Side-chain swaps in an antibody Fv against thioredoxin

The target was thioredoxin from Bacillota: MSDKITYLTDENFESVLSGAKAAVVDFYADWCGPCMSMVSLYDQLAEEYDGKVVFCKVNTDEQKRLAIKNKVMSIPCFMFYKDGSMAERHDGTMSEVDFKKKLDAIL

The starting Fv, numbered sequentially along each chain, was: VH: QVQLQESGPELVKPGASVKISCKASGYSLDESFISWVKQSNGKSLEWIGIILFEPDDTNYNQKFKGKATLTVDQASSTAYMQLNSLTSEDSAVYYCVRVDYSSRLFDYWGQGTTLTVSS VL: DIVLTQSPSSIYASLGERVTLTCKASQDILKMLNWFQQKPGKSPKTLIYRTSNSADGVPSRFSGGGSGQDYSLTISSLEFEDIGIYYCLQELGKTQTFGGGTRLEIK

Predicted starting complex, target first:
Amino acid sequence: MSDKITYLTDENFESVLSGAKAAVVDFYADWCGPCMSMVSLYDQLAEEYDGKVVFCKVNTDEQKRLAIKNKVMSIPCFMFYKDGSMAERHDGTMSEVDFKKKLDAIL
Amino acid sequence: QVQLQESGPELVKPGASVKISCKASGYSLDESFISWVKQSNGKSLEWIGIILFEPDDTNYNQKFKGKATLTVDQASSTAYMQLNSLTSEDSAVYYCVRVDYSSRLFDYWGQGTTLTVSS
Amino acid sequence: DIVLTQSPSSIYASLGERVTLTCKASQDILKMLNWFQQKPGKSPKTLIYRTSNSADGVPSRFSGGGSGQDYSLTISSLEFEDIGIYYCLQELGKTQTFGGGTRLEIK
């Protein structure tokens, strides 16, 4: 399930995102109930958009400086990147329909 | 020893503004939020808003947008809340609270600032 | 907005008694619930965060639980110093809401 997901740290965040035409980043923590409610959908979409969108995760407990630099105030937080630049940001959970709209917008 | 020290009690007239301070000592507020809470009638608690100490991003309770403005002075380890257009309904005790970024634990509470808006 | 209902509004109990306080949310809050204690004349103090995690220095007689819409704080054996008002707080998403509080007194 997670083999389509790239885990980001301070060391690879910029290189992974600048190297992708389209990417999405999920800022999460394992203790976060709303974050855990999104796991199945995120894994499903990572499979569905494989080769089109790079699906990434940042564990905010392990990478808190990275999360702070990105102004993550609440989790989950999803950041959508197009051509190495952030195109959209969404705080909170999201339906499959709304998630796909945002993914299609960065293709 | 870690402390959050709020500014002293305020007695103000309707229509005025007030700025309440919340100063940390013996502690860095890096990787912290400061949350602000209103207590009315000695019981009712309301969340006002939260500010990330650096880079000072904010989220507000919609009820308090336009009423409250949260700022920080990172050099002095001080957070501020300004309340505008005061009415008697703003009379309350106001707390600042340090919140750990990672765990979201509310670990240190200020002593409270009593605001009295006299008609 | 998510509404938290604390009941009862007051509890009168004997020393050594087991006391359970409840907090009911208007929707599933995915265990994103905290408990605070306010002793007479003092600032609030965190007891429990994220449903069941004890804050530092909190006596072991305090425990939290629940899921979905229904949460509780239990004091296994009431002590005199436990007099005060107990609040729950939800932190699902970007906003936070307090319950109305439960006052705990000794018979």

All structures and effects on binding below came from computation, and none was measured.

Mutant 1 had alanine in place of heavy Asn59, which lay against target Met73, and isoleucine in place of light Leu30, which rested on target Gly33 and Pro34. Per the model, the pair probably lowered affinity sharply, so the starting design remained the baseline. No reliable binding pose emerged. Trimming the asparagine or moving the leucine's branch point may have spoiled a close fit.

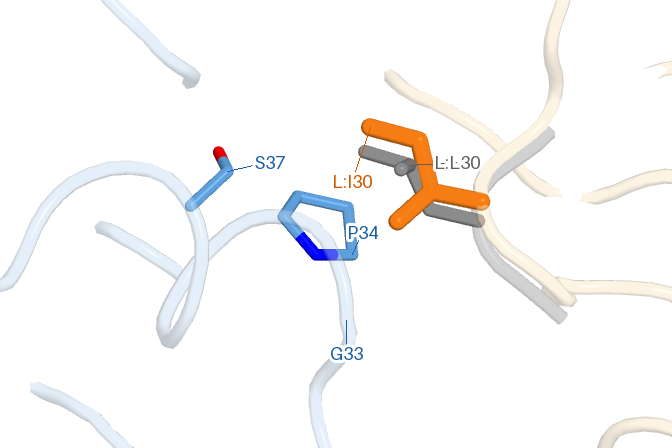
Isoleucine in place of light Leu30 near target Gly33, Pro34 and Ser37, with the old side chain gray, the new one orange and target residues blue. These views use one predicted model apiece and draw its polar contacts as dashes; only those that persist from model to model count as bonds in the text.

Mutant 2 put serine in place of heavy Glu31 and valine in place of heavy Phe33, both in CDR-H1. The glutamate had touched target Lys64 and Ile68 and formed salt bridges with target Lys64 and Arg65, while the phenylalanine met target Met73. If tested, this mutant was expected to come out far behind the baseline. The model could not place it with confidence. The shorter side chains plausibly gave up both charge pairing and nonpolar contact.

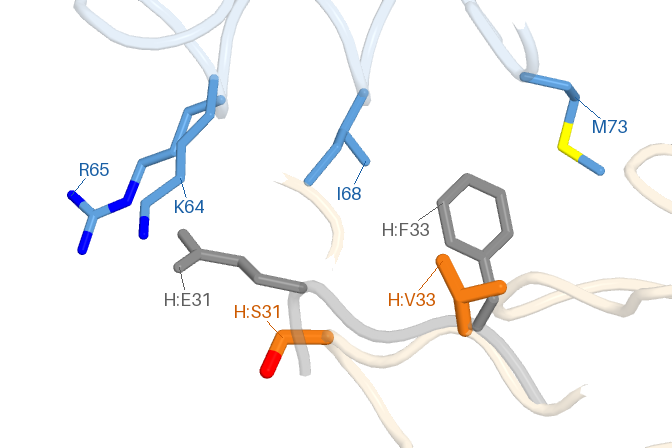
Serine in place of heavy Glu31 and valine in place of heavy Phe33, laid onto the earlier pose, with target Lys64, Arg65, Ile68 and Met73.

Mutant 3 combined glycine in place of heavy Asp56, valine in place of heavy Asp57 and alanine in place of light Leu92. Heavy Asp56 had no lasting contact, heavy Asp57 touched target Lys71 and Met73 with a salt bridge to the lysine, and light Leu92 met target Pro34. After these swaps, the binder likely bound tighter in the model, and it became the baseline. Heavy Val57 kept both neighbors without the salt bridge. Heavy Gly56 and light Ala92 made no steady contact, and light Lys94 came away from target Asp91. Valine may have suited the methionine and the lysine's hydrocarbon stem better than a charge did, and glycine may have eased the CDR-H2 turn, but their shares could not be separated.

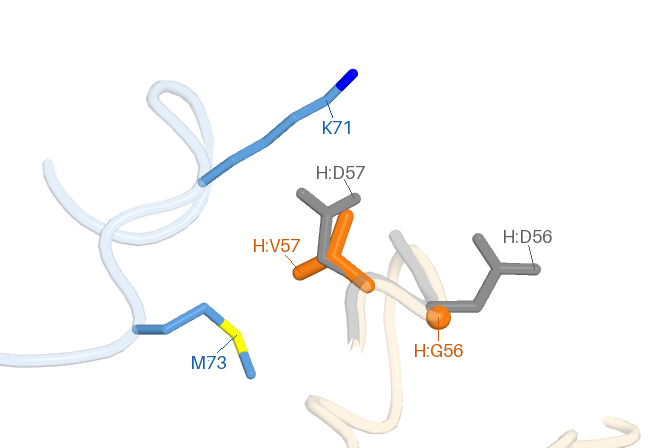
Valine in place of heavy Asp57 and glycine in place of heavy Asp56, with target Lys71 and Met73.

Mutant 4 carried tyrosine in place of heavy Phe33, serine in place of heavy Asn59 and tryptophan in place of heavy Ser103. The phenylalanine had leaned on target Met73, which the asparagine now only grazed, and the serine brushed target Trp31. The substitutions were predicted to reduce affinity greatly and were dropped. Heavy Tyr33 kept target Met73 and hydrogen-bonded to the backbone of target Val72, heavy Ser59 stayed marginal, and heavy Trp103 lay against target Trp31 and Met73. However, heavy Tyr101 lost its own bond to that backbone and its contact with target Ala67, and heavy Glu31 lost its salt bridge to target Lys64. The new contacts seemed to have displaced more valuable ones.

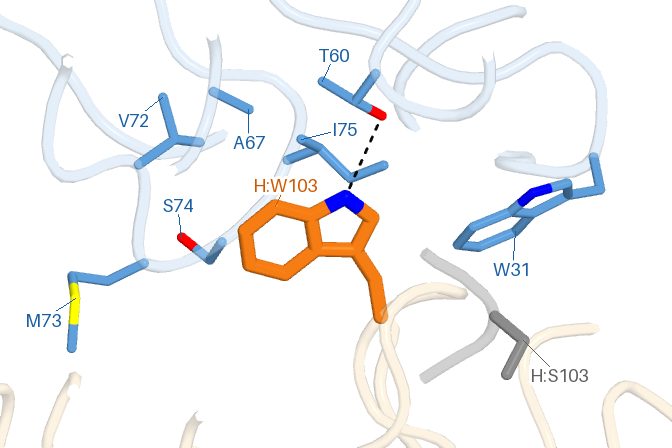
Tryptophan in place of heavy Ser103, the old binder laid onto the new pose, with target residues including Trp31, Val72 and Met73.

Mutant 5 had phenylalanine in place of both heavy Leu52 and heavy Tyr101, and glycine in place of heavy Thr58. The leucine had pressed on target Met73, and the threonine skimmed it. The tyrosine, in CDR-H3, lay along target Lys64, Ala67 and Ile68 and hydrogen-bonded to the backbone of target Val72. Relative to the baseline, the set was predicted to be highly detrimental to binding, and it was not kept. Its pose was uncertain. Losing the tyrosine hydroxyl was one possible cause, and crowding at target Met73 another.

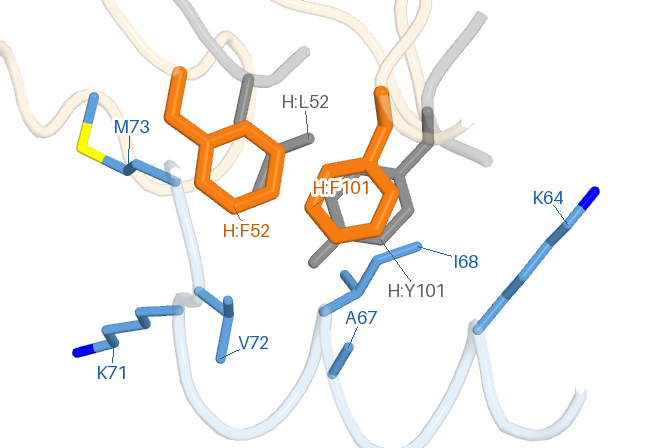
Phenylalanine in place of heavy Tyr101 and heavy Leu52, with target Lys64, Ala67, Ile68, Lys71, Val72 and Met73.

Mutant 6 put tryptophan in place of heavy Asn59, at the edge of target Met73, and in place of light Met32, which contacted target Trp31 and Pro34. Per the model, these swaps probably cut affinity steeply, and the baseline stood. No dependable complex was found. Rigid indole rings may have been too bulky for one or both sites.

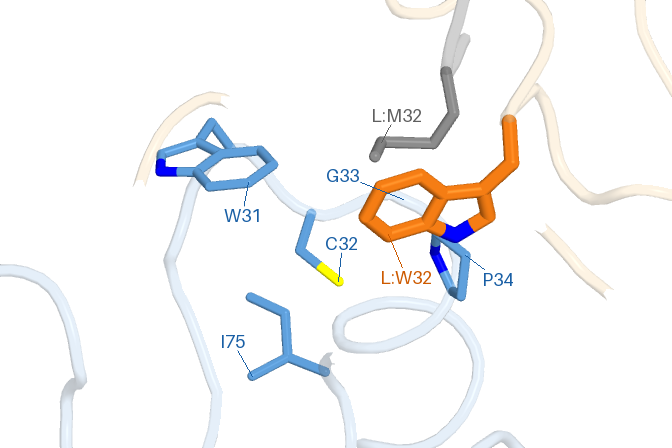
Tryptophan in place of light Met32, with target Trp31, Cys32, Gly33, Pro34 and Ile75.

Mutant 7 introduced proline in place of heavy Asp30, histidine in place of heavy Phe33 and isoleucine in place of heavy Tyr101. The aspartate had no regular partner, the phenylalanine met target Met73, and the tyrosine spanned target Lys64, Ala67, Ile68 and Val72. In a test, the mutant was expected to finish far behind the baseline, so it was set aside. Its contacts could not be assigned. Isoleucine could not supply the tyrosine's hydrogen bond, though the more polar histidine or a stiffened CDR-H1 might also have mattered.

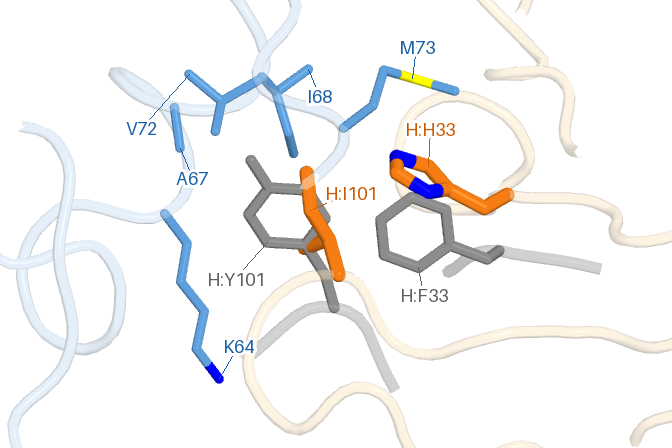
Isoleucine in place of heavy Tyr101 and histidine in place of heavy Phe33, with target Lys64, Ala67, Ile68, Val72 and Met73.

Mutant 8 paired isoleucine in place of heavy Tyr101, whose contacts were as above, with phenylalanine in place of heavy Arg104, which lay against target Trp31. After these swaps, the modelled binder likely bound much more loosely, and neither was kept. Heavy Ile101 still touched target Lys64 and Ile68 but missed target Ala67 and Val72. Heavy Phe104 reached target Trp31, Met73 and Ser74, while heavy Glu31 lost its salt bridge to target Arg65. Wider nonpolar contact apparently did not repay the lost polar interactions.

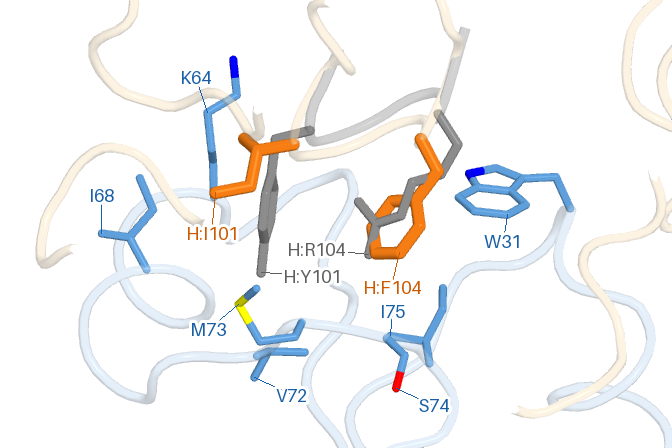
Phenylalanine in place of heavy Arg104 and isoleucine in place of heavy Tyr101, with target residues including Trp31, Lys64, Ile68, Met73 and Ser74.

Mutant 9 had arginine in place of heavy Glu31, the partner of target Lys64, Arg65 and Ile68, and isoleucine in place of light Leu30, which covered target Gly33 and Pro34. The substitutions reduced computed affinity heavily and were discarded. The model settled on no trustworthy pose. Repulsion between the new arginine and the basic target residues was plausible, but the light-chain swap, shared with mutant 1, could also have contributed.

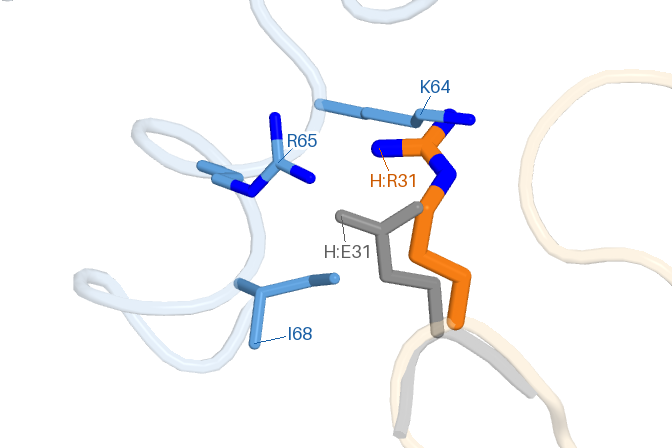
Arginine in place of heavy Glu31, laid onto the earlier pose, with target Lys64, Arg65 and Ile68.

Mutant 10 put leucine in place of heavy Phe33, beside target Met73, and arginine in place of heavy Tyr101, along target Lys64, Ala67, Ile68 and Val72. The pair was predicted to be very harmful to binding relative to the baseline, which stayed. With no convincing pose, the reason was conjecture: both aromatic rings were gone, and a positive charge would have faced target Lys64.

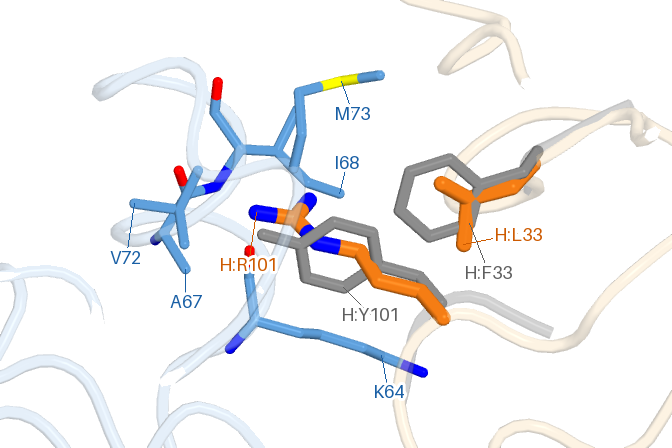
Arginine in place of heavy Tyr101 and leucine in place of heavy Phe33, laid onto the earlier pose, with target Lys64, Ala67, Ile68, Val72 and Met73.

Mutant 11 carried alanine in place of heavy Ser102, which made a backbone hydrogen bond to target Trp31, and leucine in place of light Lys94, by then without a steady contact. Per the model, the pair probably boosted affinity, and it became the baseline. Heavy Ala102 lacked the hydrogen bond and only brushed target Trp31, Asp61 and Lys64, while light Leu94 settled against target Asp91. The gain may have come from restoring that CDR-L3 contact, or from side chains that shed water more easily on binding.

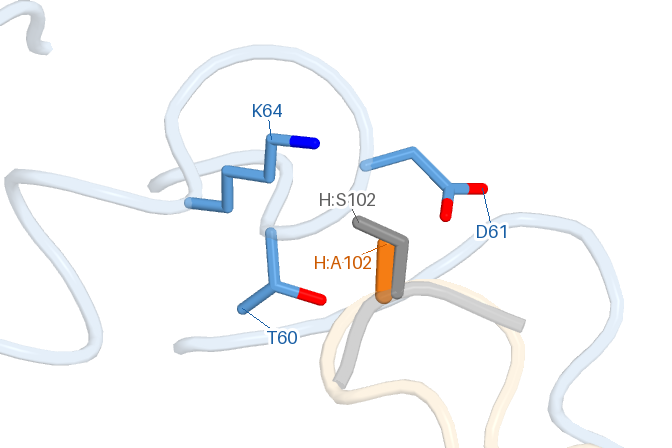
Alanine in place of heavy Ser102, with target Thr60, Asp61 and Lys64.

Mutant 12 had glutamate in place of heavy Tyr101, still engaged with target Lys64, Ala67, Ile68 and Val72, and isoleucine in place of light Ala92, which grazed target Pro34. If tested, it was expected to trail the baseline by a wide margin, and it went no further. Its placement was unreliable. Although target Lys64 offered an opposite charge, glutamate probably could not replace a ring that also donated a hydrogen bond. The bulkier light-chain residue remained another suspect.

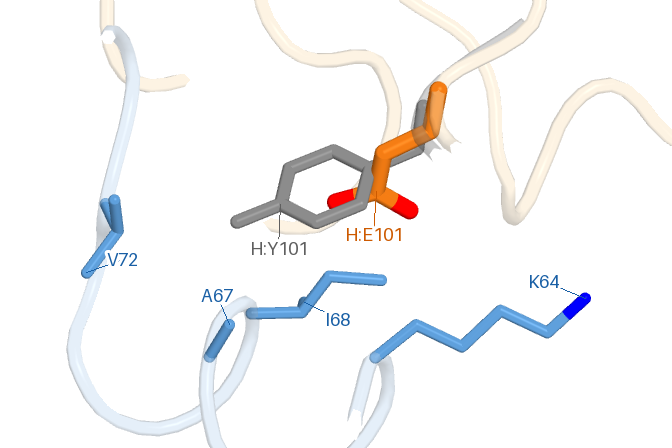
Glutamate in place of heavy Tyr101, laid onto the earlier pose, with target Lys64, Ala67, Ile68 and Val72.

Mutant 13 changed CDR-H2 with methionine in place of heavy Pro55 and alanine in place of heavy Thr58. The old residues had only skimmed target Ile68 and Met73, respectively. After these swaps, the binder was predicted to bind tighter, and both entered the baseline. Heavy Met55 lay across target Ile68 and Lys71, while heavy Ala58 stayed at the fringe of target Met73. Heavy Glu54 gained a salt bridge with target Arg65 and contact with target Ile68, and heavy Glu31 now packed against that arginine too. The flexible methionine may have filled a gap, and removing proline may have let the loop approach the target helix, though neither swap was tried alone.

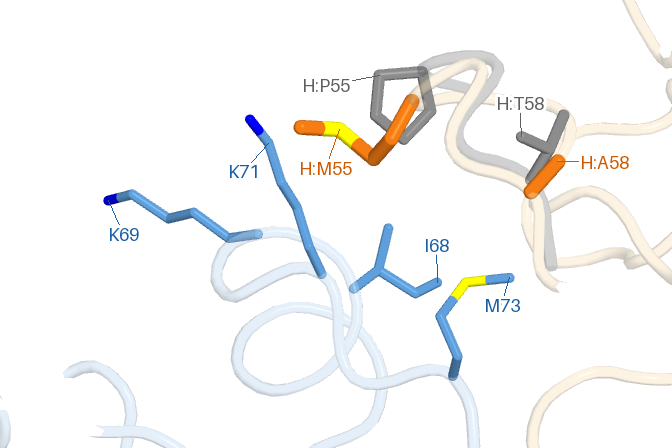
Methionine in place of heavy Pro55 and alanine in place of heavy Thr58, with target Ile68, Lys69, Lys71 and Met73.

Mutant 14 combined phenylalanine in place of heavy Tyr101, isoleucine in place of heavy Arg104 and methionine in place of light Arg50. The tyrosine now hydrogen-bonded to the backbone of target Ala67 as well as Val72, and both arginines rested on target Trp31. The substitutions were computed to reduce affinity severely and were not adopted. No clear pose resulted. Likely costs included the missing hydroxyl and the loss of flat, charged groups that can interact well with a tryptophan ring.

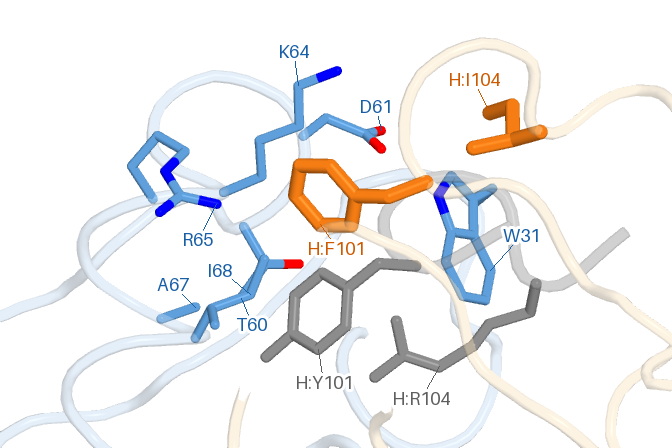
Phenylalanine in place of heavy Tyr101 and isoleucine in place of heavy Arg104, laid onto the earlier pose, with target residues including Trp31, Lys64, Ala67 and Ile68.

Mutant 15 put arginine in place of heavy Tyr101, on the target helix from Lys64 to Ile68, and methionine in place of light Leu94, against target Asp91. Relative to the baseline, this was predicted to be strongly detrimental to binding, and it was dropped. The binding geometry was unresolved. As in mutant 10, arginine probably suited the basic helix poorly, although the methionine's effect was unknown.

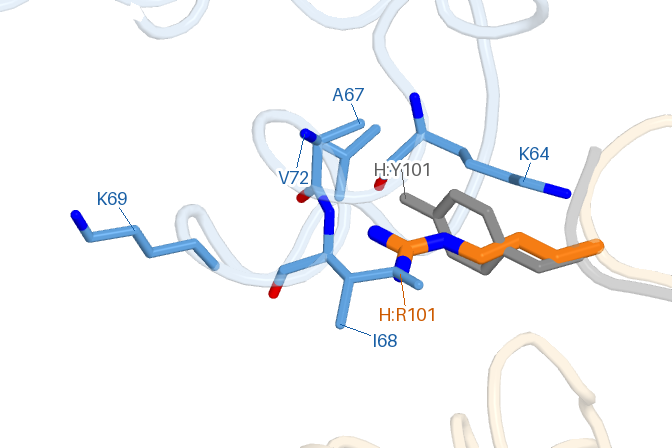
Arginine in place of heavy Tyr101, laid onto the earlier pose, with target Lys64, Ala67, Ile68, Lys69 and Val72.

Mutant 16 had threonine in place of heavy Leu52, isoleucine in place of heavy Ala58 and arginine in place of light Leu94. Heavy Leu52 had pressed on target Met73, heavy Ala58 grazed it, and light Leu94 met target Asp91. Per the model, the set probably lowered affinity a great deal, leaving the baseline unchanged. No pose was firm enough to show whether the arginine paired with the aspartate. The β-branched newcomers may have disturbed the packing around target Met73.

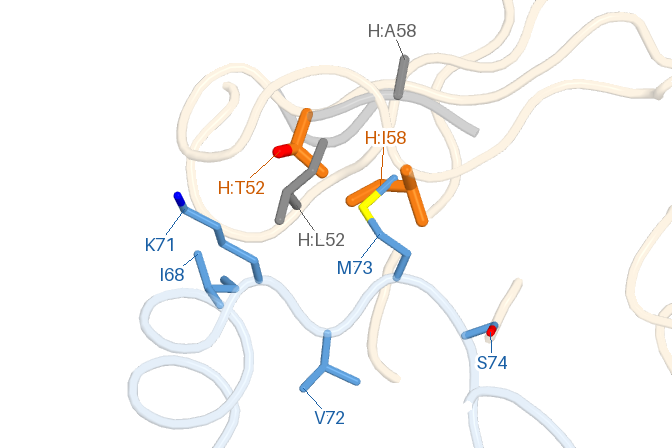
Threonine in place of heavy Leu52 and isoleucine in place of heavy Ala58, laid onto the earlier pose, with target Ile68, Lys71, Val72, Met73 and Ser74.

Mutant 17 carried glutamine in place of light Arg50, which lay on target Trp31, and threonine in place of light Ala92, which brushed target Pro34. If tested, it was expected to come out behind the baseline, and it was not kept. Light Gln50 still met target Trp31, but light Thr92 made no lasting contact. Heavy Ala102 gained a backbone hydrogen bond to target Trp31, and heavy Asn59 lost its packing against target Met73. That loss, or removing the positive charge beside the tryptophan, may have explained the decline.

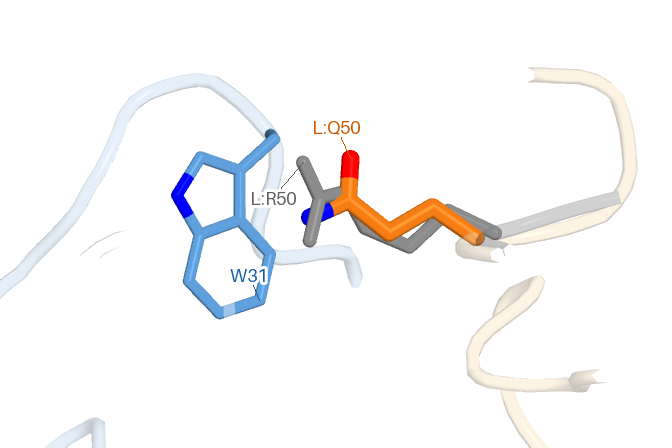
Glutamine in place of light Arg50, with target Trp31.

The best design overall was mutant 13, predicted to bind far better than the start through a confidently modelled interface. It carried heavy Met55, Gly56, Val57, Ala58 and Ala102, and light Ala92 and Leu94. Its sequence was: VH: QVQLQESGPELVKPGASVKISCKASGYSLDESFISWVKQSNGKSLEWIGIILFEMGVANYNQKFKGKATLTVDQASSTAYMQLNSLTSEDSAVYYCVRVDYASRLFDYWGQGTTLTVSS VL: DIVLTQSPSSIYASLGERVTLTCKASQDILKMLNWFQQKPGKSPKTLIYRTSNSADGVPSRFSGGGSGQDYSLTISSLEFEDIGIYYCLQEAGLTQTFGGGTRLEIK

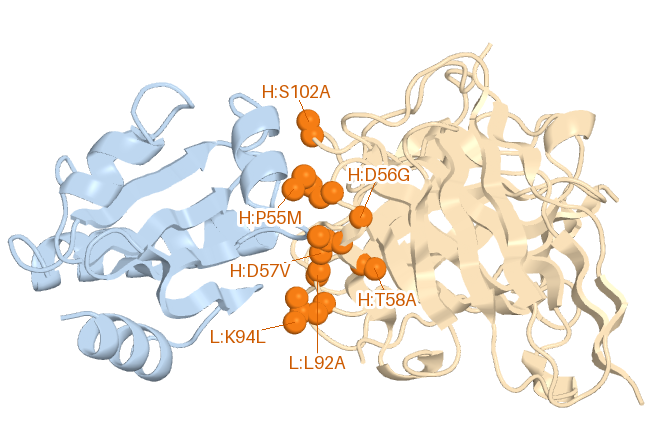
The whole final complex, with the target pale blue, the binder pale orange and side chains that differ from the start as orange spheres.

Since swaps always came in groups, preferences at single positions remained inferences. Against the target's basic helix, the predictions favored acidic residues at heavy 31 and 54 and tyrosine at heavy 101, offering a ring to target Lys64, Ala67 and Ile68 and hydrogen bonds to the backbone of target Ala67 and Val72. Around target Met73, Lys71 and Ile68, they favored the nonpolar cluster of heavy Phe33, Leu52, Met55 and Val57, with small residues at heavy 56 and 58 and asparagine at heavy 59. Target Trp31, Gly33 and Pro34 were best served by heavy Arg104 and light Arg50, Met32 and Leu30. Alanine was accommodated at heavy 102 and light 92, and leucine at light 94 met target Asp91.

The predictions argued against replacing heavy Tyr101 or Phe33, even with close relatives, pointing positive charge at target Lys64 and Arg65, removing the binder's arginines beside target Trp31, or adding bulky rings at the expense of existing polar contacts. They favored keeping that core intact and adjusting its edges with small or aliphatic side chains.